Mutating a nanobody against a Kitasatospora DUF952 protein

The surface covered by this nanobody, on a DUF952 domain-containing protein from Kitasatospora, takes in a helix near the start of the chain, a later helix and strand, and loops including the C-terminal tail. All structures and binding outcomes here are computed predictions, and none has been measured in an experiment.

Target sequence: MIYHLAPLDDWLHDPGRPYAAASLLTDGFIHCSADEQTVLAVANAFFAEAQGPLMALLIEESLVEPMVKWEAPDGEPPAGATPGILFPHVYGRLNRTAVVGLEKLERGPDGRWATLLPWS

Starting binder: QVQLVESGGGPVEAGGSLRLSCAASGRTSSIVYMAWFRQAPGKEREFLSVLLWNLDYTSIADSVKGRFTMSRDPAKITVYLQMNGLKPEDTAVYYCAAWLLRRDSGGRPLPSSYDWGQGTQVTVSS

Computed backbone of the complex, before any changes:
Amino acid sequence: MIYHLAPLDDWLHDPGRPYAAASLLTDGFIHCSADEQTVLAVANAFFAEAQGPLMALLIEESLVEPMVKWEAPDGEPPAGATPGILFPHVYGRLNRTAVVGLEKLERGPDGRWATLLPWS
Amino acid sequence: QVQLVESGGGPVEAGGSLRLSCAASGRTSSIVYMAWFRQAPGKEREFLSVLLWNLDYTSIADSVKGRFTMSRDPAKITVYLQMNGLKPEDTAVYYCAAWLLRRDSGGRPLPSSYDWGQGTQVTVSS
């Protein structure tokens, strides 16, 4: 199971087509995380100011059609990430059939992303 | 498995309005969101709108923003597409879809997918 952070609007944009994060254009791949601890670290590092709901897409790696590479972070990993973690990168648009769950990120009292709650 | 039944299509004059309905039955608890698409002859299927059930959240495609709105029945698993200011280029088969999370008998995730309705024809005359 790998995780991708997406604002709800990005996930729902053009949902009849494979999913594309903005990073696919800028970096050549979709950024994913290996565990929930790292998802929260990434959310607080890069999505601290996000407006509206922030989702974690639960992705079954064996269902992903583009190539997935597990790569070291470029520079320092986000604070609070699992030590020594590799990051799964999806090199292409994500087939939505590989998304097998959704979780909503919730902020704590300090305004930081603190938990993931199952979407149901 | 979810069964989707669209209704409310038909002929309409340019400038007129239609309201499409889509009723869902079966394993509706697996639905994450419902969506409207259309397909005109010789064209690709076009996304129109989506409703995320748990948040009562909607999004609408730019091509129809301001003319089409999506809503749901609070009492049953039914969504609507209100279409105003209809133009001849809106002529198409309109499809309801539900996006579902799937599990096997052991609780393992299966590929998620859409279930589709049969579609309802909308024909806008000039």
């Amino acid at each position: 199971m790998i995780y991708h952070l997406a604002p709800l609007d990005d996930w729902l944009h053009d949902p009849g087509r494979p999913y594309a994060a903005a990073s696919l254009l800028t970096d050549g791949f979709i950024h994913c995380s290996a565990d929930e601890q790292t998802v929260l670290a990434v959310a607080n590092a890069f999505f601290a100011e996000a407006q509206g709901p922030l989702m974690a897409l639960l992705i079954e790696e064996s269902l992903v059609e583009p190539m997935v590479k597990w790569e070291a972070p470029d520079g320092e990993p986000p604070a609070g990430a699992t030590p020594g973690i590799l990051f799964p990168h999806v090199y292409g648009r994500l087939n939505r059939t590989a998304v097998v769950g959704l979780e909503k990120l919730e902020r704590g009292p300090d305004g930081r992303w603190a938990t993931l709650l199952p979407w149901s | 498995q979810v069964q989707l039944v669209e209704s409310g299509g038909g002929p309409v004059e340019a400038g007129g309005s239609l309201r499409l309905s889509c009723a869902a039955s079966g394993r509706t608890s697996s639905i994450v969101y419902m969506a409207w698409f259309r397909q005109a002859p010789g064209k690709e299927r076009e996304f129109l709108s989506v409703l995320l059930w748990n948040l009562d959240y909607t999004s609408i495609a730019d091509s129809v923003k301001g003319r089409f709105t999506m809503s749901r029945d609070p009492a049953k698993i039914t969504v609507y597409l209100q279409m105003n200011g209809l133009k001849p280029e809106d002529t198409a088969v309109y499809y309801c879809a539900a996006w579902l999370l799937r599990r096997d008998s052991g609780g393992r995730p299966l590929p998620s997918s859409y279930d589709w309705g049969q579609g309802t024809q909308v024909t806008v005359s000039s």

Numbering runs sequentially along each chain, without an antibody scheme. Target residues are marked as such, and all others belong to the binder. Each variant is compared with the parent sequence, the best design up to that point.

In this binder, Val50Gly + Tyr57Lys is predicted to reduce binding sharply. In the parent, CDR2 residue Val50 rests against target Leu12 in the early helix, while Tyr57 grazes target Leu8. The variant has no reliably modelled position on the target. Removing a nonpolar side chain and adding a charge beside these leucines could each be costly.

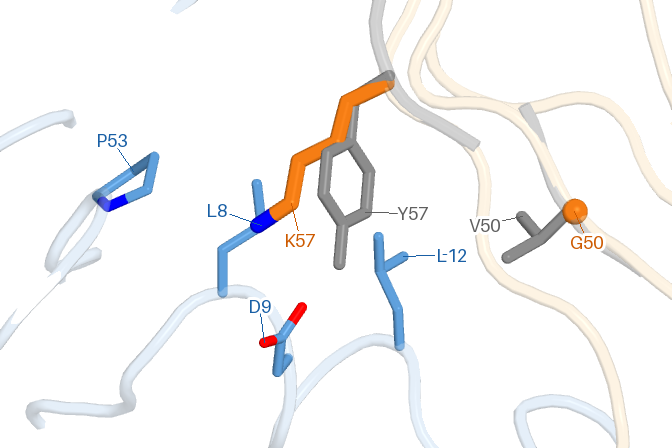
Val50Gly + Tyr57Lys is overlaid on the parent's pose near target Leu8, Asp9 and Leu12, with old side chains gray, new ones orange and target residues blue. In every panel, a dashed line is a polar contact in that particular model; a bond that most other predictions lack is treated as absent in the text.

Should Leu55Ile + Trp99Phe be made, recognition of the target is expected to deteriorate. Ile55 in CDR2 still meets target Trp119 in the tail, and Leu52 gains target Leu12. In CDR3, however, the smaller Phe99 keeps target Trp11 but loses target Val99. That shorter reach may matter, though either mutation could be responsible.

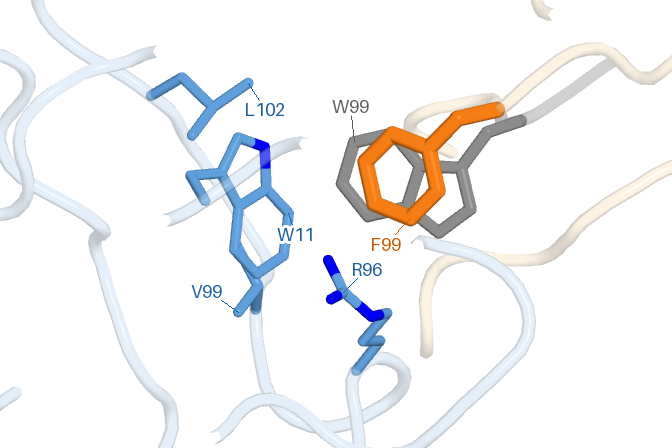
Trp99Phe is shown with target Trp11, Arg96 and Val99.

The binder is changed by Leu101Asn + Pro111Ser, and what follows is a predicted impairment of binding. Leu101 lies along target strand residues Val100 and Gly101, and Pro111 against target Leu63 and Thr97. Their replacements instead hydrogen bond to the backbone of target Leu102 and Thr97, respectively, while Ser112 loses its bond to target Arg96. The new polar contacts apparently do not repay the lost packing.

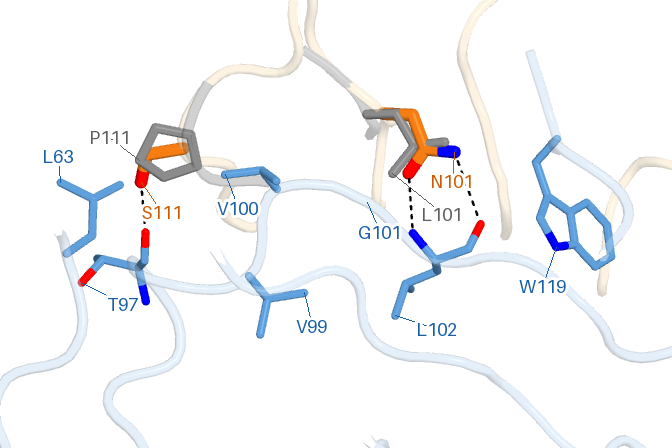
Leu101Asn + Pro111Ser is shown near target Leu63, Thr97, Val100 and Leu102, with the parent overlaid on the new pose.

Introduced into the binder, Arg103Leu + Ser112Leu gives a computed affinity that is severely compromised. Arg103 has no consistent target contact in the parent, but Ser112 in CDR3 hydrogen bonds to the backbone of target Arg96, Thr97 and Val99. The variant finds no convincing binding position. Position 112 is the likelier cause, since leucine adds bulk and lacks a hydroxyl.

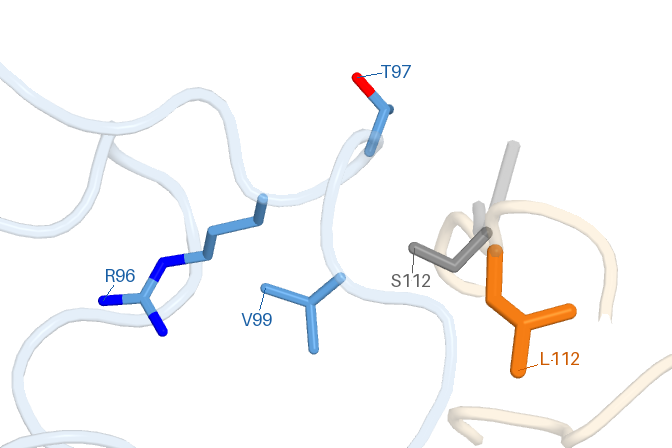
Ser112Leu is shown with target Arg96, Thr97 and Val99.

The Pro111Gly + Tyr114Ile variant is dropped, as it is predicted to bind worse. Gly111 gives up proline's contacts with target Leu63 and Thr97, and Ile114 only brushes target Pro15, against which the tyrosine rests. Ser112 also loses its main-chain bond to target Thr97, perhaps because glycine loosens the loop.

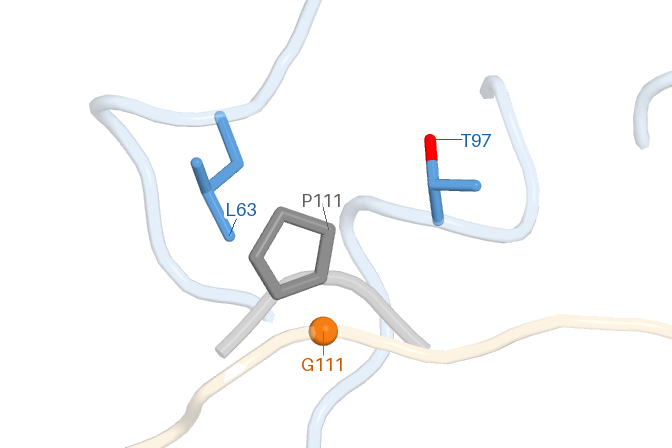
Pro111Gly is shown with target Leu63 and Thr97.

In this binder, Asn54Ser + Leu101Phe boosts predicted binding. In CDR2, Ser54 replaces asparagine's packing against target Trp119 and Ser120 with a hydrogen bond to that tryptophan. Phe101 extends leucine's footprint to cover the target from Val99 through Leu102, as suits a flat ring lying over a strand at a glycine. Tyr33 gains target Trp11, and Trp99 shifts toward target Arg96 and Thr97. The credit cannot be divided, and both mutations enter the parent sequence.

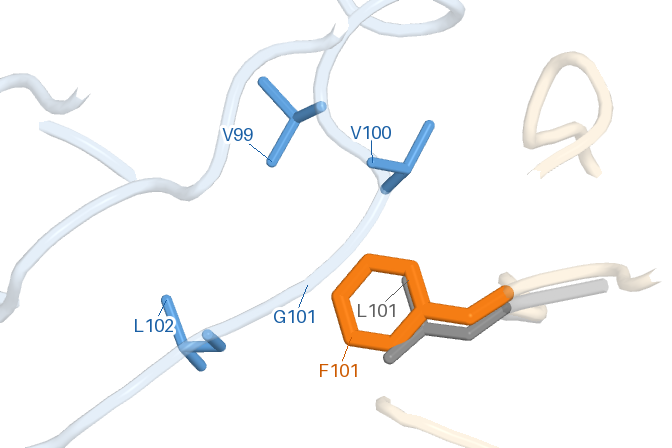
Leu101Phe is shown with target Val99, Val100, Gly101 and Leu102.

Should Ser112Thr be made, modelled recognition will deteriorate. Threonine keeps serine's bonds to the target backbone and even adds one to target Arg96. Yet Tyr33 loses target Trp11, Phe101 loses target Val99, and Trp99 moves from target Thr97 toward target Trp11 and Val99. The extra methyl group may disturb the surrounding fit, so more hydrogen bonds need not mean a better design.

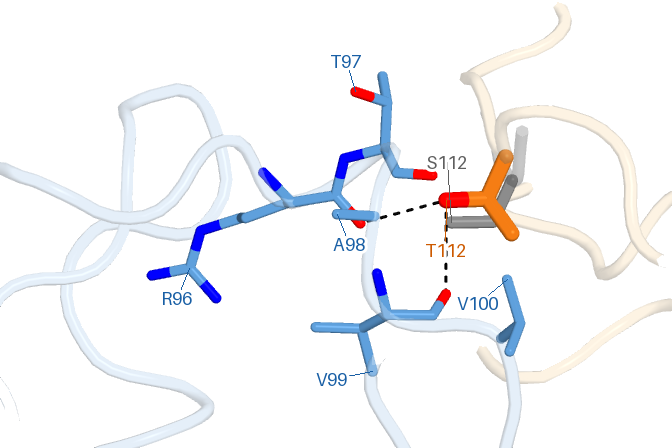
Ser112Thr is shown with target Arg96, Thr97 and Val99.

The binder is changed by Trp99Asp + Ser112His, and the predicted result is a major impairment. The parent holds the later target helix with Trp99 against target Arg96 and Thr97, and with Ser112 bonded to nearby backbone. No dependable complex emerges for the variant. Losing a large ring and crowding the serine's site are both plausible causes.

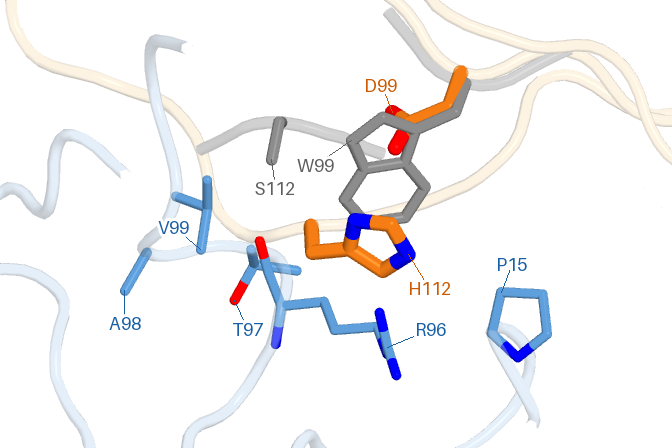
Trp99Asp + Ser112His is overlaid on the parent's pose near target Arg96, Thr97 and Val99.

Introduced into the binder, Leu52Ile gives a predicted affinity that is essentially conserved. Both isomers sit among target Leu8, Leu12 and Trp119, where CDR2 spans the early helix and the tail. Moving the branch point apparently changes little at this hydrophobic site, and the parent keeps leucine.

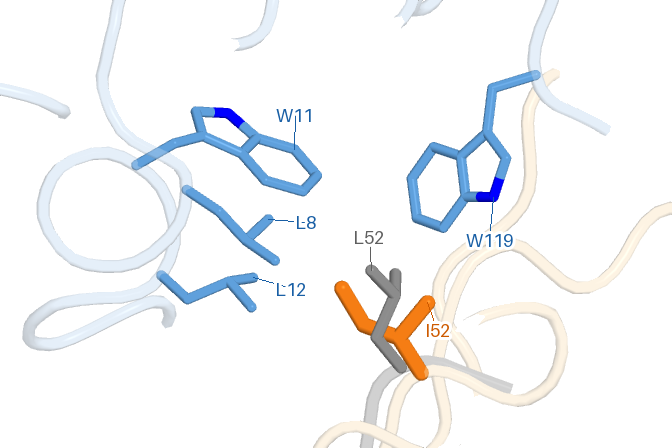
Leu52Ile is shown with target Leu8, Leu12 and Trp119.

The Leu52Phe variant is a keeper, predicted to bind the target better. Phenylalanine retains leucine's partners and also reaches target Trp11 and Leu102. Its ring probably fills hydrophobic space that leucine and isoleucine leave empty. Phe52 joins the parent sequence.

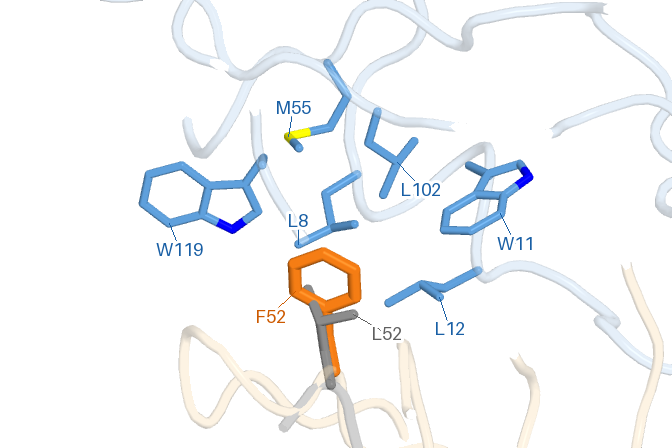
Leu52Phe is shown with target Leu8, Trp11, Leu12, Leu102 and Trp119.

In this binder, Leu55Ile alone reduces predicted binding. Leucine touches target Pro53 and Trp119, whereas isoleucine keeps only the tryptophan, and Phe52 slips away from target Trp11. Branching closer to the backbone seems to fit poorly here, although the same swap is neutral at position 52.

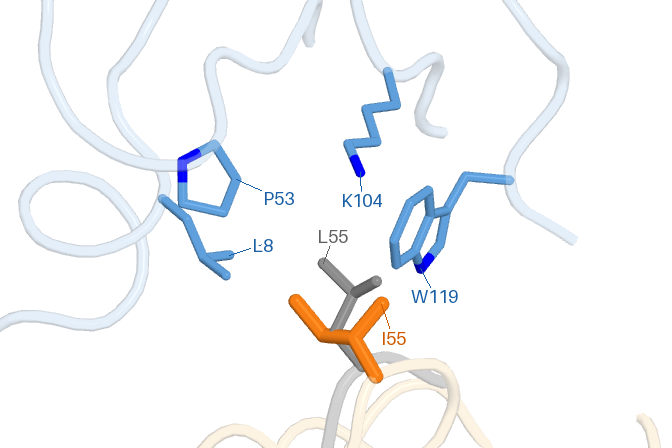
Leu55Ile is shown with target Pro53, Lys104 and Trp119.

Should Phe52Trp be made, recognition is predicted to deteriorate greatly. Tryptophan touches the same target residues as phenylalanine, and the losses appear elsewhere. Val32 leaves target Trp11, Tyr33 leaves target Pro15, and Tyr114 loses a hydrogen bond to that proline's backbone. The larger ring may overfill the site and prop the surfaces apart.

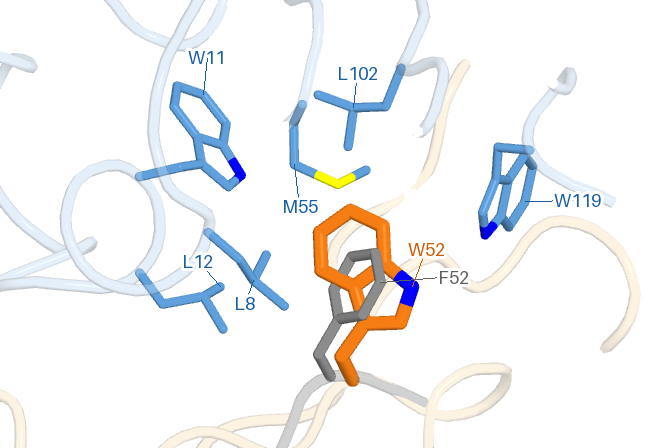
Phe52Trp is shown with target Leu8, Trp11, Leu12, Leu102 and Trp119.

The binder is changed by Tyr33Arg, and a severe impairment of computed binding follows. Tyr33 in CDR1 nestles against target Trp11, Leu12 and Pro15. With arginine there, the binder cannot be placed with confidence. A flexible, charged side chain is probably a poor substitute for a ring on this nonpolar patch.

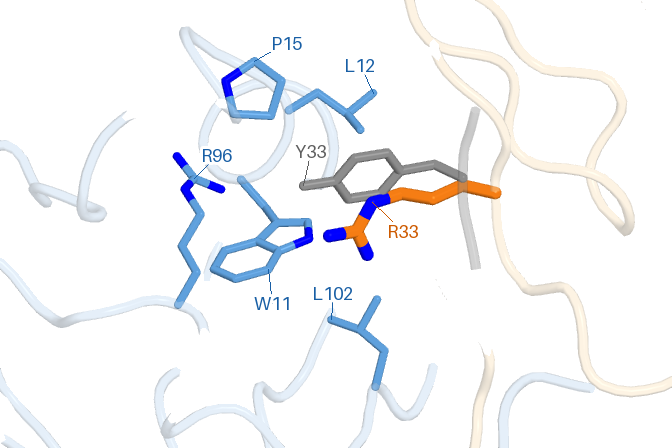
Tyr33Arg is shown with target Trp11, Leu12 and Pro15.

Introduced into the binder, Trp99Tyr + Pro111Ala gives a predicted affinity that is improved. Tyr99 keeps target Arg96, trades target Thr97 for target Trp11, and hydrogen bonds to the backbone of target Arg96 and Val99. Ala111 preserves contact with target Leu63, and Ser112 regains its bond to target Arg96. The gain comes despite Phe52 losing target Trp11 and Glu44 losing a salt bridge to target Arg17. Tyrosine's hydroxyl, which the earlier Phe99 lacks, is a plausible explanation, but neither mutation is tested alone. Both enter the parent sequence.

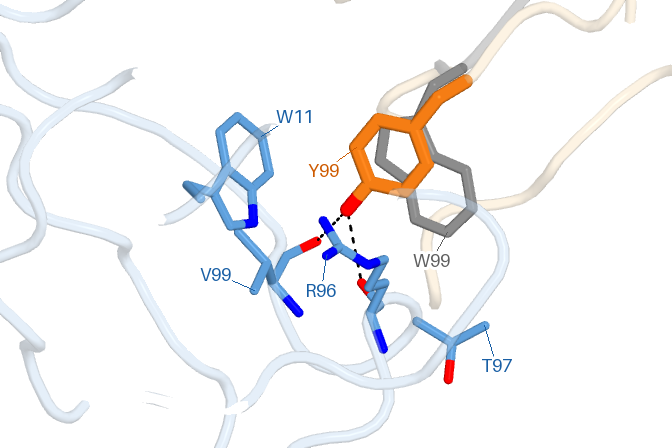
Trp99Tyr is shown with target Trp11, Arg96, Thr97 and Val99.

The Tyr33Arg + Tyr99Asn variant is dropped, with far worse predicted binding. It removes the rings that flank target Trp11 and yields no trustworthy binding position. Because Tyr33Arg is already so damaging alone, this says little about Asn99.

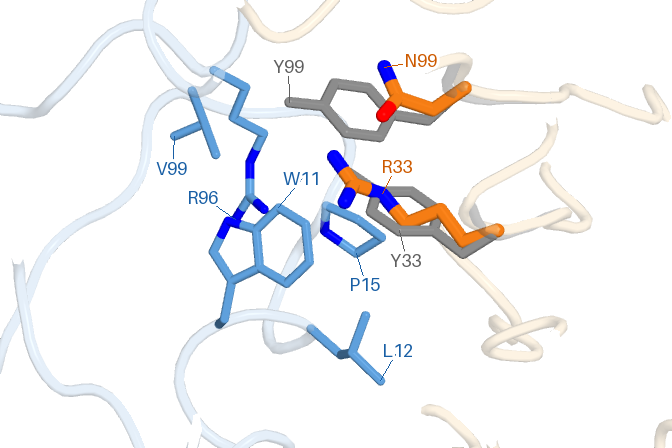
Tyr33Arg + Tyr99Asn is overlaid on the parent's pose near target Trp11, Leu12, Pro15 and Arg96.

In this binder, Phe52Leu + Ser54Phe is predicted to reduce binding steeply. Leu52 no longer reaches target Leu12 or Leu102, and Phe54 lies against target Trp119 and Ser120 without serine's hydrogen bond. Val32 also loses target Trp11, and Leu55 loses target Pro53. The reversal at 52 undoes a predicted gain, and the bulk at 54 may add to the cost.

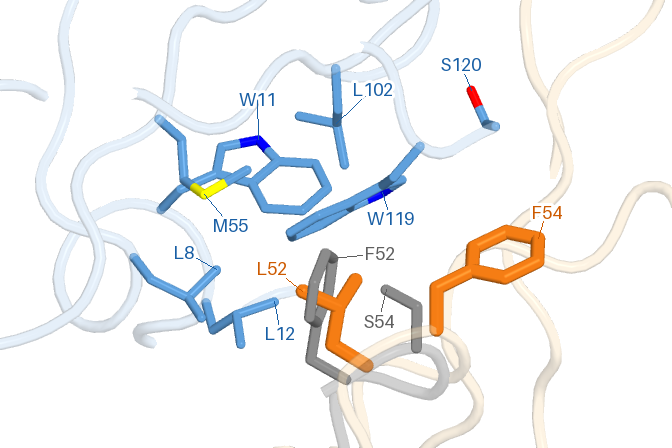
Phe52Leu + Ser54Phe is shown with target Leu8, Leu12, Leu102, Trp119 and Ser120.

Should Val50Ala + Phe101Leu be made, recognition is expected to deteriorate markedly. Ala50 keeps target Leu12 but loses target Pro15, and Leu101 retreats to target Val100 and Gly101. Ser59 gains a hydrogen bond to target Asp9, but Val32, Tyr33 and framework Phe37 lose target Trp11, Pro15 and Gly16, respectively. Shrinking both side chains probably loosens the fit, though their shares are unknown.

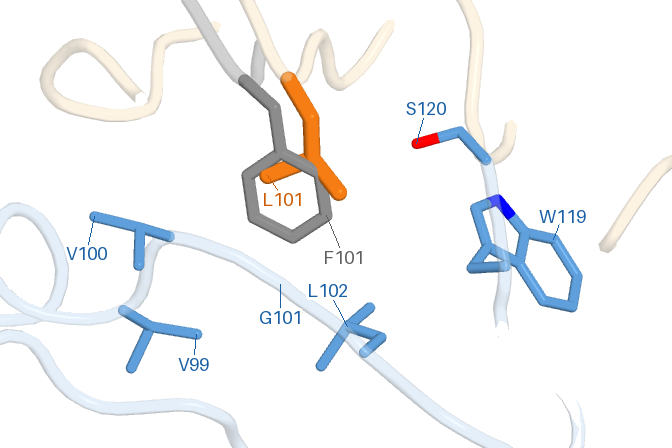
Phe101Leu is shown with target Val99, Val100, Gly101 and Leu102.

The best design overall carries Leu52Phe + Asn54Ser + Trp99Tyr + Leu101Phe + Pro111Ala. It has a confidently modelled interface and is predicted to bind far better than the starting nanobody.

Final binder: QVQLVESGGGPVEAGGSLRLSCAASGRTSSIVYMAWFRQAPGKEREFLSVLFWSLDYTSIADSVKGRFTMSRDPAKITVYLQMNGLKPEDTAVYYCAAYLFRRDSGGRPLASSYDWGQGTQVTVSS

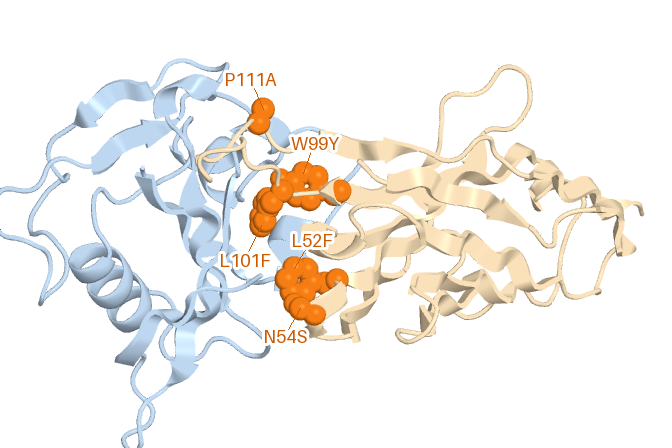
The final complex is shown with the target pale blue, the binder pale orange and the mutated side chains as orange spheres.

The predictions favor closely fitted hydrophobic side chains over the target's early helix and tail. Single mutations give the firmest evidence: tyrosine over arginine at 33, leucine over isoleucine at 55, and phenylalanine at 52, where leucine and isoleucine seem too small and tryptophan too large. Beside the later target helix, serine at 112 is preferred for bonding to the backbone, and even threonine does worse.

Paired mutations suggest, less firmly, valine at 50 against target Leu12 and Pro15, serine at 54 beside target Trp119, and tyrosine at 99 to combine packing with backbone hydrogen bonds. They also point to phenylalanine at 101 across the target strand and a small nonpolar residue at 111 against target Leu63. The predictions argue against putting charge on the nonpolar patch, trading packing for polar contacts, and adding bulk where a side chain already fits.